# Editing a minibinder against a Campylobacter ribonuclease P protein

The binder covered an exposed strand edge, an adjoining hydrophobic patch and the N-terminal tail of the ribonuclease P protein component from an uncultured Campylobacter species. In the 79-residue starting design, the first strand paired with that edge and the second helix lay across the patch. Nobody measured binding here; every structure and outcome is a computational prediction.

Target sequence: MSTISDAFEFSELYKNANKWHCVGVIIFYLPCDEMKVAFVASKKVGKSVLRNRAKRLLRVVFSSLSDTLSVGKYAFVAKSDFKDLDYLTFKKNVIWGLKKLKCLDPCV

Starting binder: MRNIMEIDIDPDKNNELWFEAIVIVDDEIYYFRAKLNLKTGKIDTKGNPGDKKFVRSSSFRRLVLSIFEFAPFVMKLLD

Predicted starting complex, target first:
């Protein structure tokens, strides 16, 4: 049975993950044997409504890709410029970054 | 998806850093807030975590510390 002790710990991600800077998001990826994901927003994005929108958008994009992603730890950090993007452009940027991190099938 | 976390990071002008997190591990949902005093290093947890035993566990402490290591790094990258 899984508990909080199985929760995502960020120290390995901070020190060891590959990262890619996209318009709208920074993506962190660390290969490992468990699928764990964090959606992160900060005051740099704006007020709480905008931060919640950013996290929701990331969750939707991630869910649409999860079957094709490599197993590992992911962190998606929203950037303030996400609000200047429509959904399809944002999704394309995320897909591009994931391909550059070599955790997404090139044919997607 | 077994392990999902949503984090809000809110740096404070008064030498404080805090976050609010929702952590989902299988069917268990954890909600908590934490604050770090950047001058003293003191950490306070606040809010309604849903389970007072959870906020006193070593696993919770490790998670909170890892977020406070990650958060300043992320904030610098966003500058």

Edits always refer to the binder, and the incumbent is the best design so far.

## Round 1

The edits were R2→D, I4→M, E28→K and M75→E. R2 had no steady partner, I4 packed against target V37 and F39, E28 grazed target S2, and M75 rested on target S42 and K44. Together they were predicted to help binding, and the variant became the incumbent.

D2 made a backbone hydrogen bond with target M35, M4 additionally reached target R59, and K28 held no steady contact. E75 hydrogen-bonded to target S42 and salt-bridged to K44. An acid plausibly suited that polar spot, though no edit was isolated.

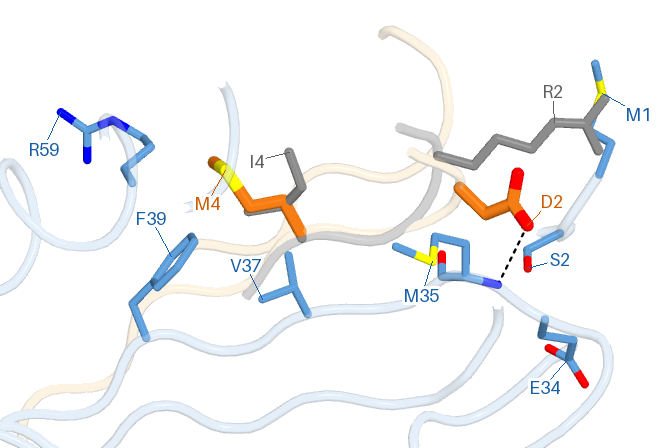
I4→M and R2→D near target M35, V37, F39 and R59, with old side chains gray, new ones orange and target residues blue. Each close-up shows one of several predicted models, with close polar atoms joined by dashes; a bond that most other predictions lack is treated as absent in the text.

## Round 2

R61→Q changed a second-helix residue with no steady target contact. It rendered the binder far less potent in the prediction and was dropped.

Q61 found no partner either. Binder E69 lost its hydrogen bond to target S11 while L77 gained packing on target F28, but these shifts hardly explained the size of the loss.

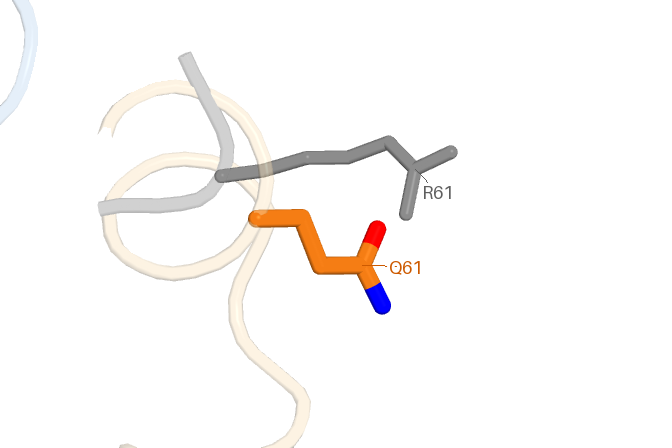
R61→Q, with no target residue close enough to draw.

## Round 3

This round combined D10→S, I67→V and L78→N. D10 had salt-bridged to target K43, I67 had packed on target F10, and L78 on target V77 and K79. The modelled variant badly underperformed the incumbent and was discarded.

It could not be placed on the target reliably. Losing a charge pair, hydrophobic bulk or both may have been responsible.

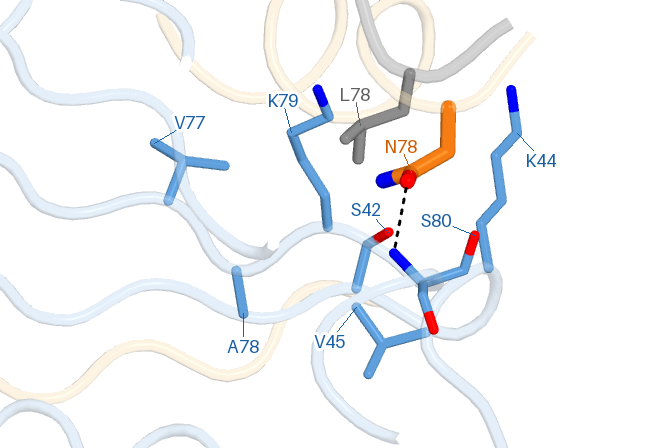
L78→N near target K44, V77 and K79.

## Round 4

The edits were M1→Y, V25→Y and F70→D. M1 had touched target M35, V25 target T3 and I4, and F70 the target's aromatic cluster of F10, Y14 and F28. Given these edits, the variant was expected to fall far short of the incumbent, which stayed.

No dependable binding mode emerged. A carboxylate among aromatic rings was an obvious suspect, although either tyrosine could have contributed.

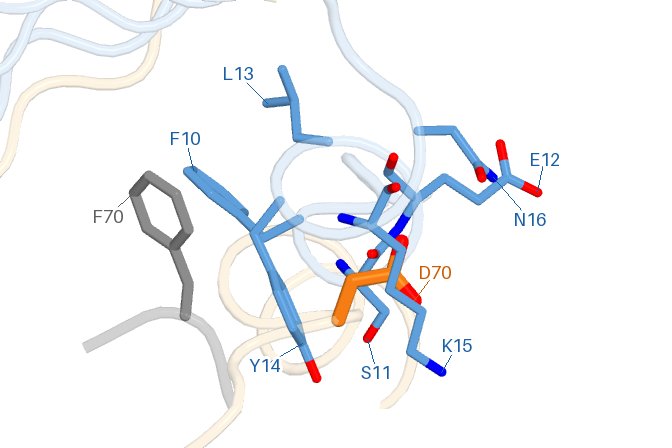
F70→D, overlaid on the earlier design's pose, near target F10, L13 and Y14.

## Round 5

E6→Q altered a residue that lay against target F39 and K55 and salt-bridged to R59. The binder bearing it performed far below the incumbent in the prediction and was set aside.

Its placement became uncertain. Glutamine has nearly glutamate's shape, so the missing negative charge was the likely cause.

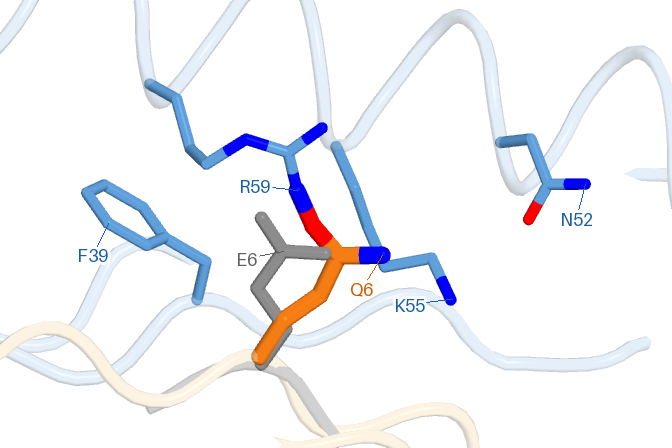
E6→Q near target F39, K55 and R59.

## Round 6

F54→I changed a first-helix residue that packed on I4 of the target's tail. For this binder, the edit was predicted to be roughly binding-neutral, and the incumbent stayed.

I54 kept that contact, though binder V25 lost its own with the same residue. A smaller hydrophobic side chain apparently sufficed.

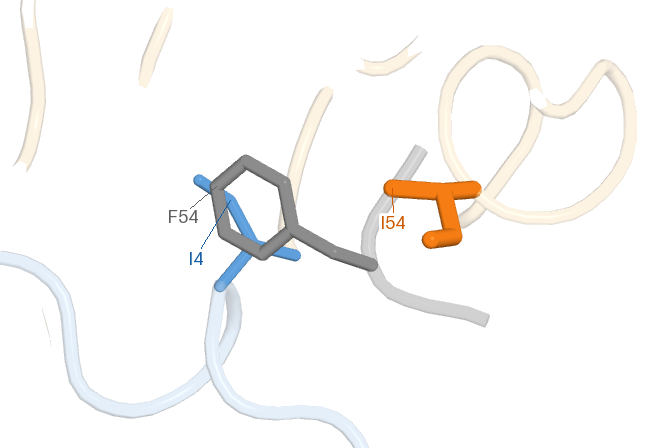
F54→I beside target I4.

## Round 7

Next came D2→E, E69→D and F70→L. D2's backbone had bonded to target M35, E69 had hydrogen-bonded to target S11 and leaned on Y14, and F70 had occupied the aromatic cluster. The trio left the binder much less potent, as modelled, and was rejected.

The complex had no convincing arrangement. Aspartate might not have reached target S11, and leucine might have underfilled the cluster, but these effects could not be separated.

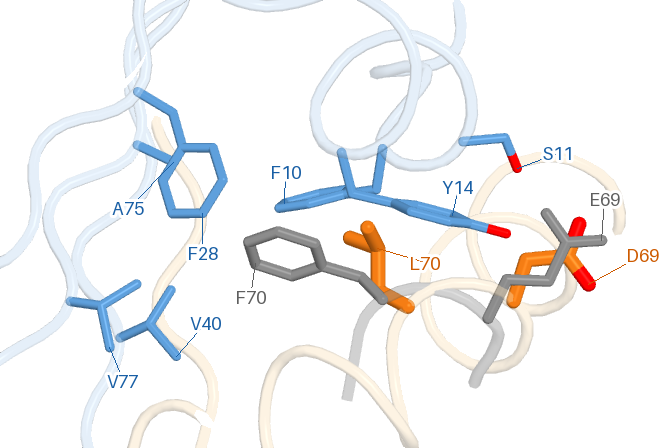
F70→L and E69→D, overlaid on the earlier design's pose, near target F10, S11, Y14 and F28.

## Round 8

I7→F replaced a strand residue that packed on target F10 and V40 and made backbone bonds with target F39 and A41. The binder carrying it greatly underperformed the incumbent in modelled binding and was not kept.

F7 retained the backbone bonds and target V40 but lost target F10, and several contacts shifted elsewhere. The ring probably fitted this space less well than compact isoleucine.

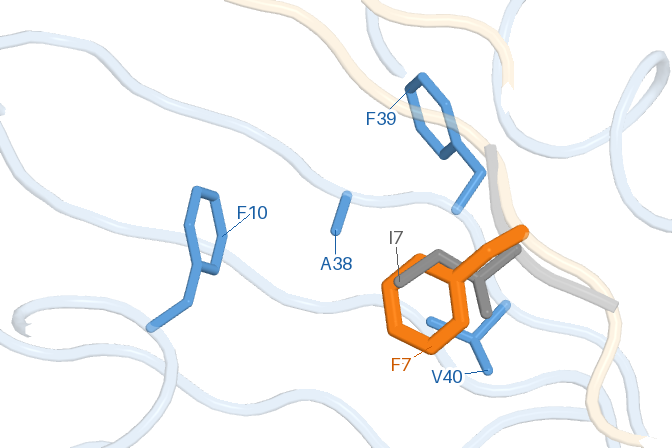
I7→F near target F10, A38, F39 and V40.

## Round 9

V25→I enlarged a residue resting on target T3 and I4. The variant was expected to roughly equal the incumbent and did not replace it.

I25 made no steady contact, and binder Y30 came off target I4. These particular tail contacts seemed to contribute little.

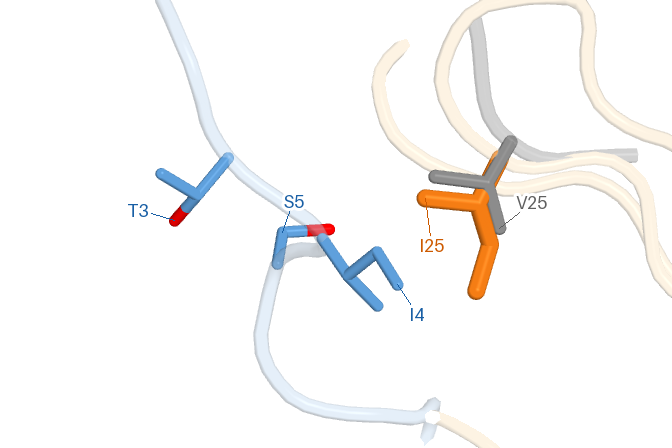
V25→I near target T3, I4 and S5.

## Round 10

L77→I, L78→F and D79→N rewrote the C-terminus. L77 had packed on target H21 and I26, L78 on target V77 and K79, and D79 had salt-bridged to target K44. In the prediction, this binder did far worse than the incumbent and was dropped.

No trustworthy pose remained. Reshaped packing or the lost charge could each have loosened the helix end.

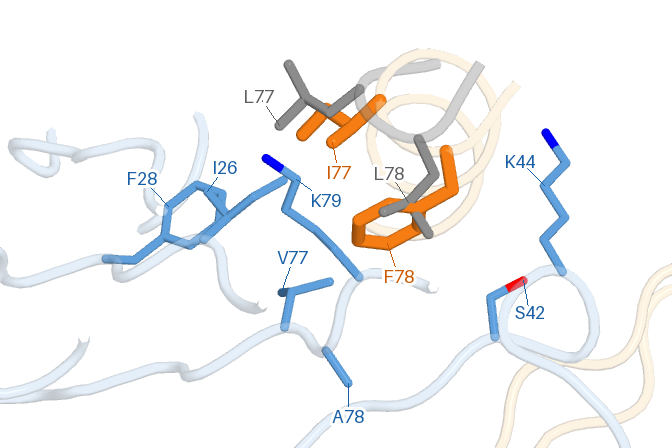
L78→F and L77→I, overlaid on the earlier design's pose, near target I26, F28, V77 and K79.

## Round 11

D8→M replaced an aspartate that salt-bridged to both R51 and K55 of the target. The edit was predicted to hinder binding severely and was discarded.

The binder no longer settled convincingly on the target. As in round 5, this suggested that the target's basic helix needed acidic partners.

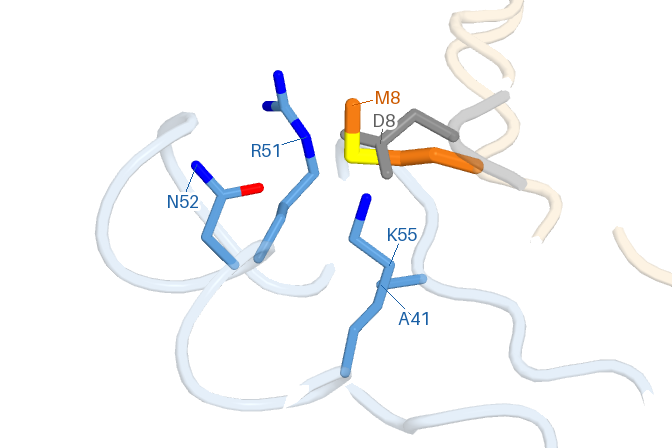
D8→M near target R51, N52 and K55.

## Round 12

W18→R changed a second-strand residue without a steady target partner. It rendered the binder more potent in the prediction, giving a new incumbent.

R18 had no steady partner either, while binder M1 lost target M35 and binder V25 lost target I4. The contacts did not explain the gain.

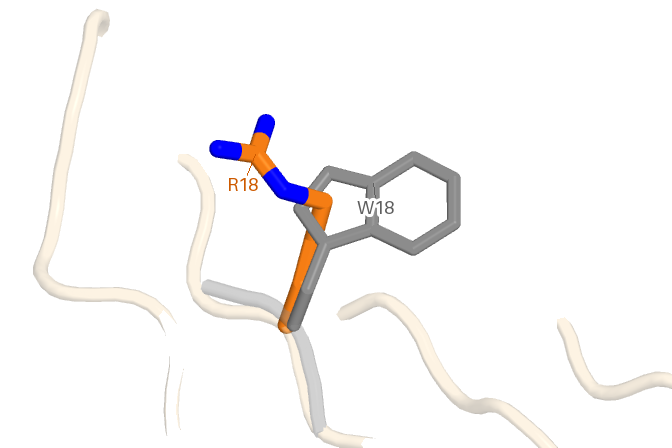
W18→R, with no target residue near enough to draw.

## Round 13

The edits were N3→K, S66→A, E69→D and L78→P. N3 had touched target D6, K36 and V37, and S66 had lain against target E9 and hydrogen-bonded to target F10's backbone. E69 had engaged target S11 and Y14, and L78 target V77 and K79. The computed variant trailed the incumbent by a wide margin and was rejected.

Its position was unresolved. Alanine lacks serine's hydroxyl, proline disrupts helices, and lysine could have repelled target K36, so several causes were plausible.

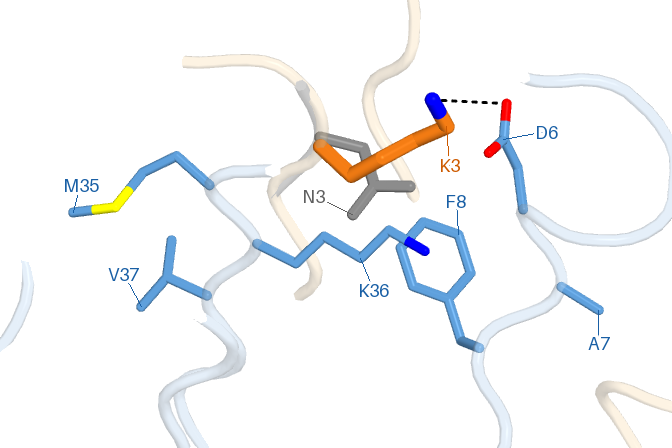
N3→K near target D6, K36 and V37.

## Round 14

This round combined V25→I, S66→R, L77→I and L78→N. V25 had touched target T3, S66 target E9 and F10, L77 target K19, H21, I26 and F28, and L78 target V77 and K79. The variant was expected to fall well short of the incumbent, which remained.

No reliable complex was predicted. V25→I alone had been about neutral, so suspicion fell on the bulky arginine and the altered leucines.

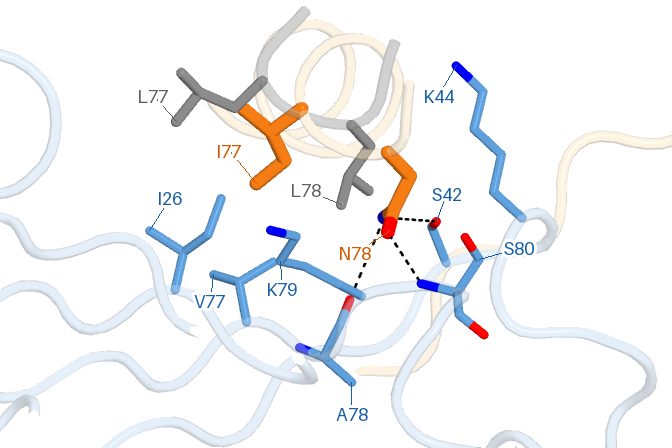
L78→N and L77→I near target I26, V77 and K79.

## Round 15

F73→Y added a hydroxyl to a ring packed against target Y14, K19 and F28. The binder bearing it was predicted to perform much like the incumbent, so it was not adopted.

Y73 kept all three contacts and hydrogen-bonded to target K19. That bond may have offered little over hydrogen bonding to water.

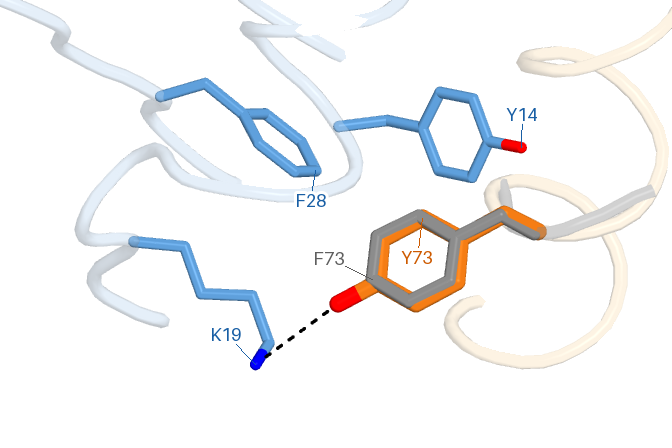
F73→Y near target Y14, K19 and F28.

## Round 16

The edits were M4→W, V55→S and F73→Y. M4 had packed on target V37 and F39, V55 had no steady partner, and F73 had touched target Y14, K19 and F28. The combination was predicted to help binding and became the incumbent.

W4 lay against target F39 and R59, which binder M1 now also reached, though binder N3 lost its backbone bond to target V37. S55 made no steady contact, and Y73 again bonded to target K19. Since F73→Y alone had been about neutral, tryptophan's broad ring was a plausible contributor, but S55 or the combination could have mattered.

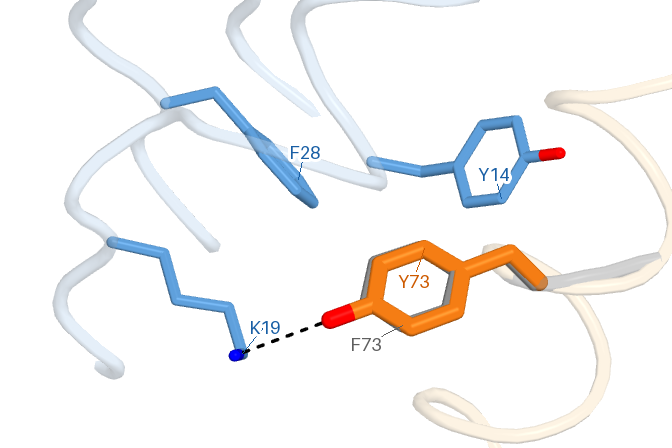
F73→Y beside target Y14, K19 and F28.

## Round 17

F70→Y put a hydroxyl on the ring nestled among target F10, Y14 and F28. The edit rendered the binder far less potent, as computed, and was not kept.

Y70 only brushed those residues and target V40, A75 and V77, while binder I67 lost target F10. This hydrophobic pocket probably had little room for a polar group. All three replacements of F70 fared poorly, though only this one was tested alone.

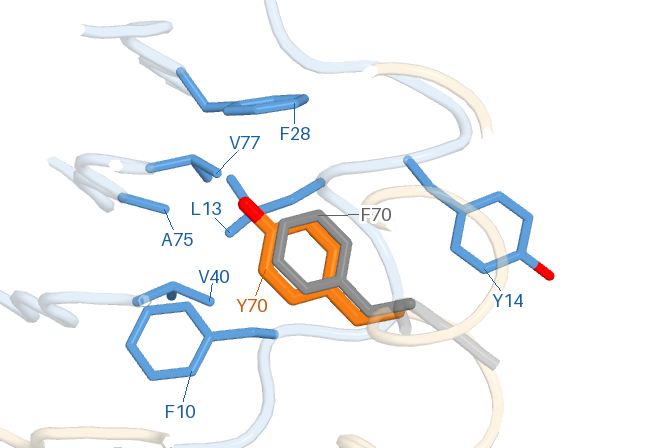
F70→Y near target F10, Y14, F28, V40, A75 and V77.

## What the predictions favor

The best design came from round 16. It carried R2→D, I4→W, W18→R, E28→K, V55→S, F73→Y and M75→E, and was predicted to bind far better than the start, with a confidently modelled interface.

Final binder: MDNWMEIDIDPDKNNELRFEAIVIVDDKIYYFRAKLNLKTGKIDTKGNPGDKKFSRSSSFRRLVLSIFEFAPYVEKLLD

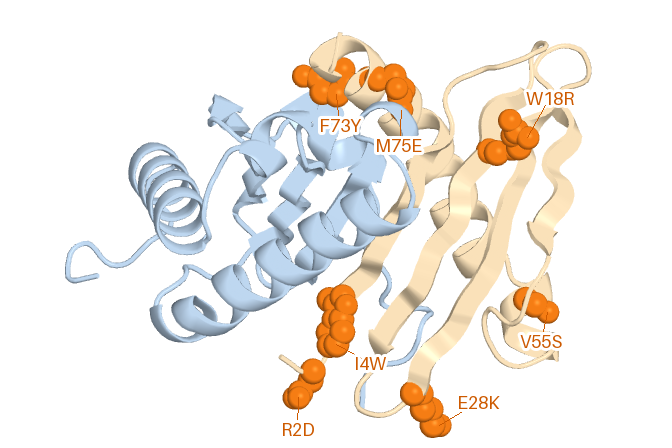
The final complex, target pale blue and binder pale orange, with side chains that differ from the start as orange spheres.

The predictions favor a binder strand paired with the target's edge from V37 to K43, with acids at binder positions 6 and 8 facing target R59, R51 and K55. They favor compact isoleucine at binder position 7 and phenylalanine at 70, both against target F10.

Grouped edits give weaker support for tryptophan at binder position 4, acids at 10, 75 and 79 beside target K43 and K44, serine at 66, glutamate at 69, and leucines at 77 and 78. Binder positions 25, 54 and 73 tolerated conservative swaps.

The edits to avoid, on these predictions, are neutralizing binder E6 or D8, putting a bulky ring at 7, adding polarity at 70, and swapping R61 for glutamine despite its lack of steady contacts.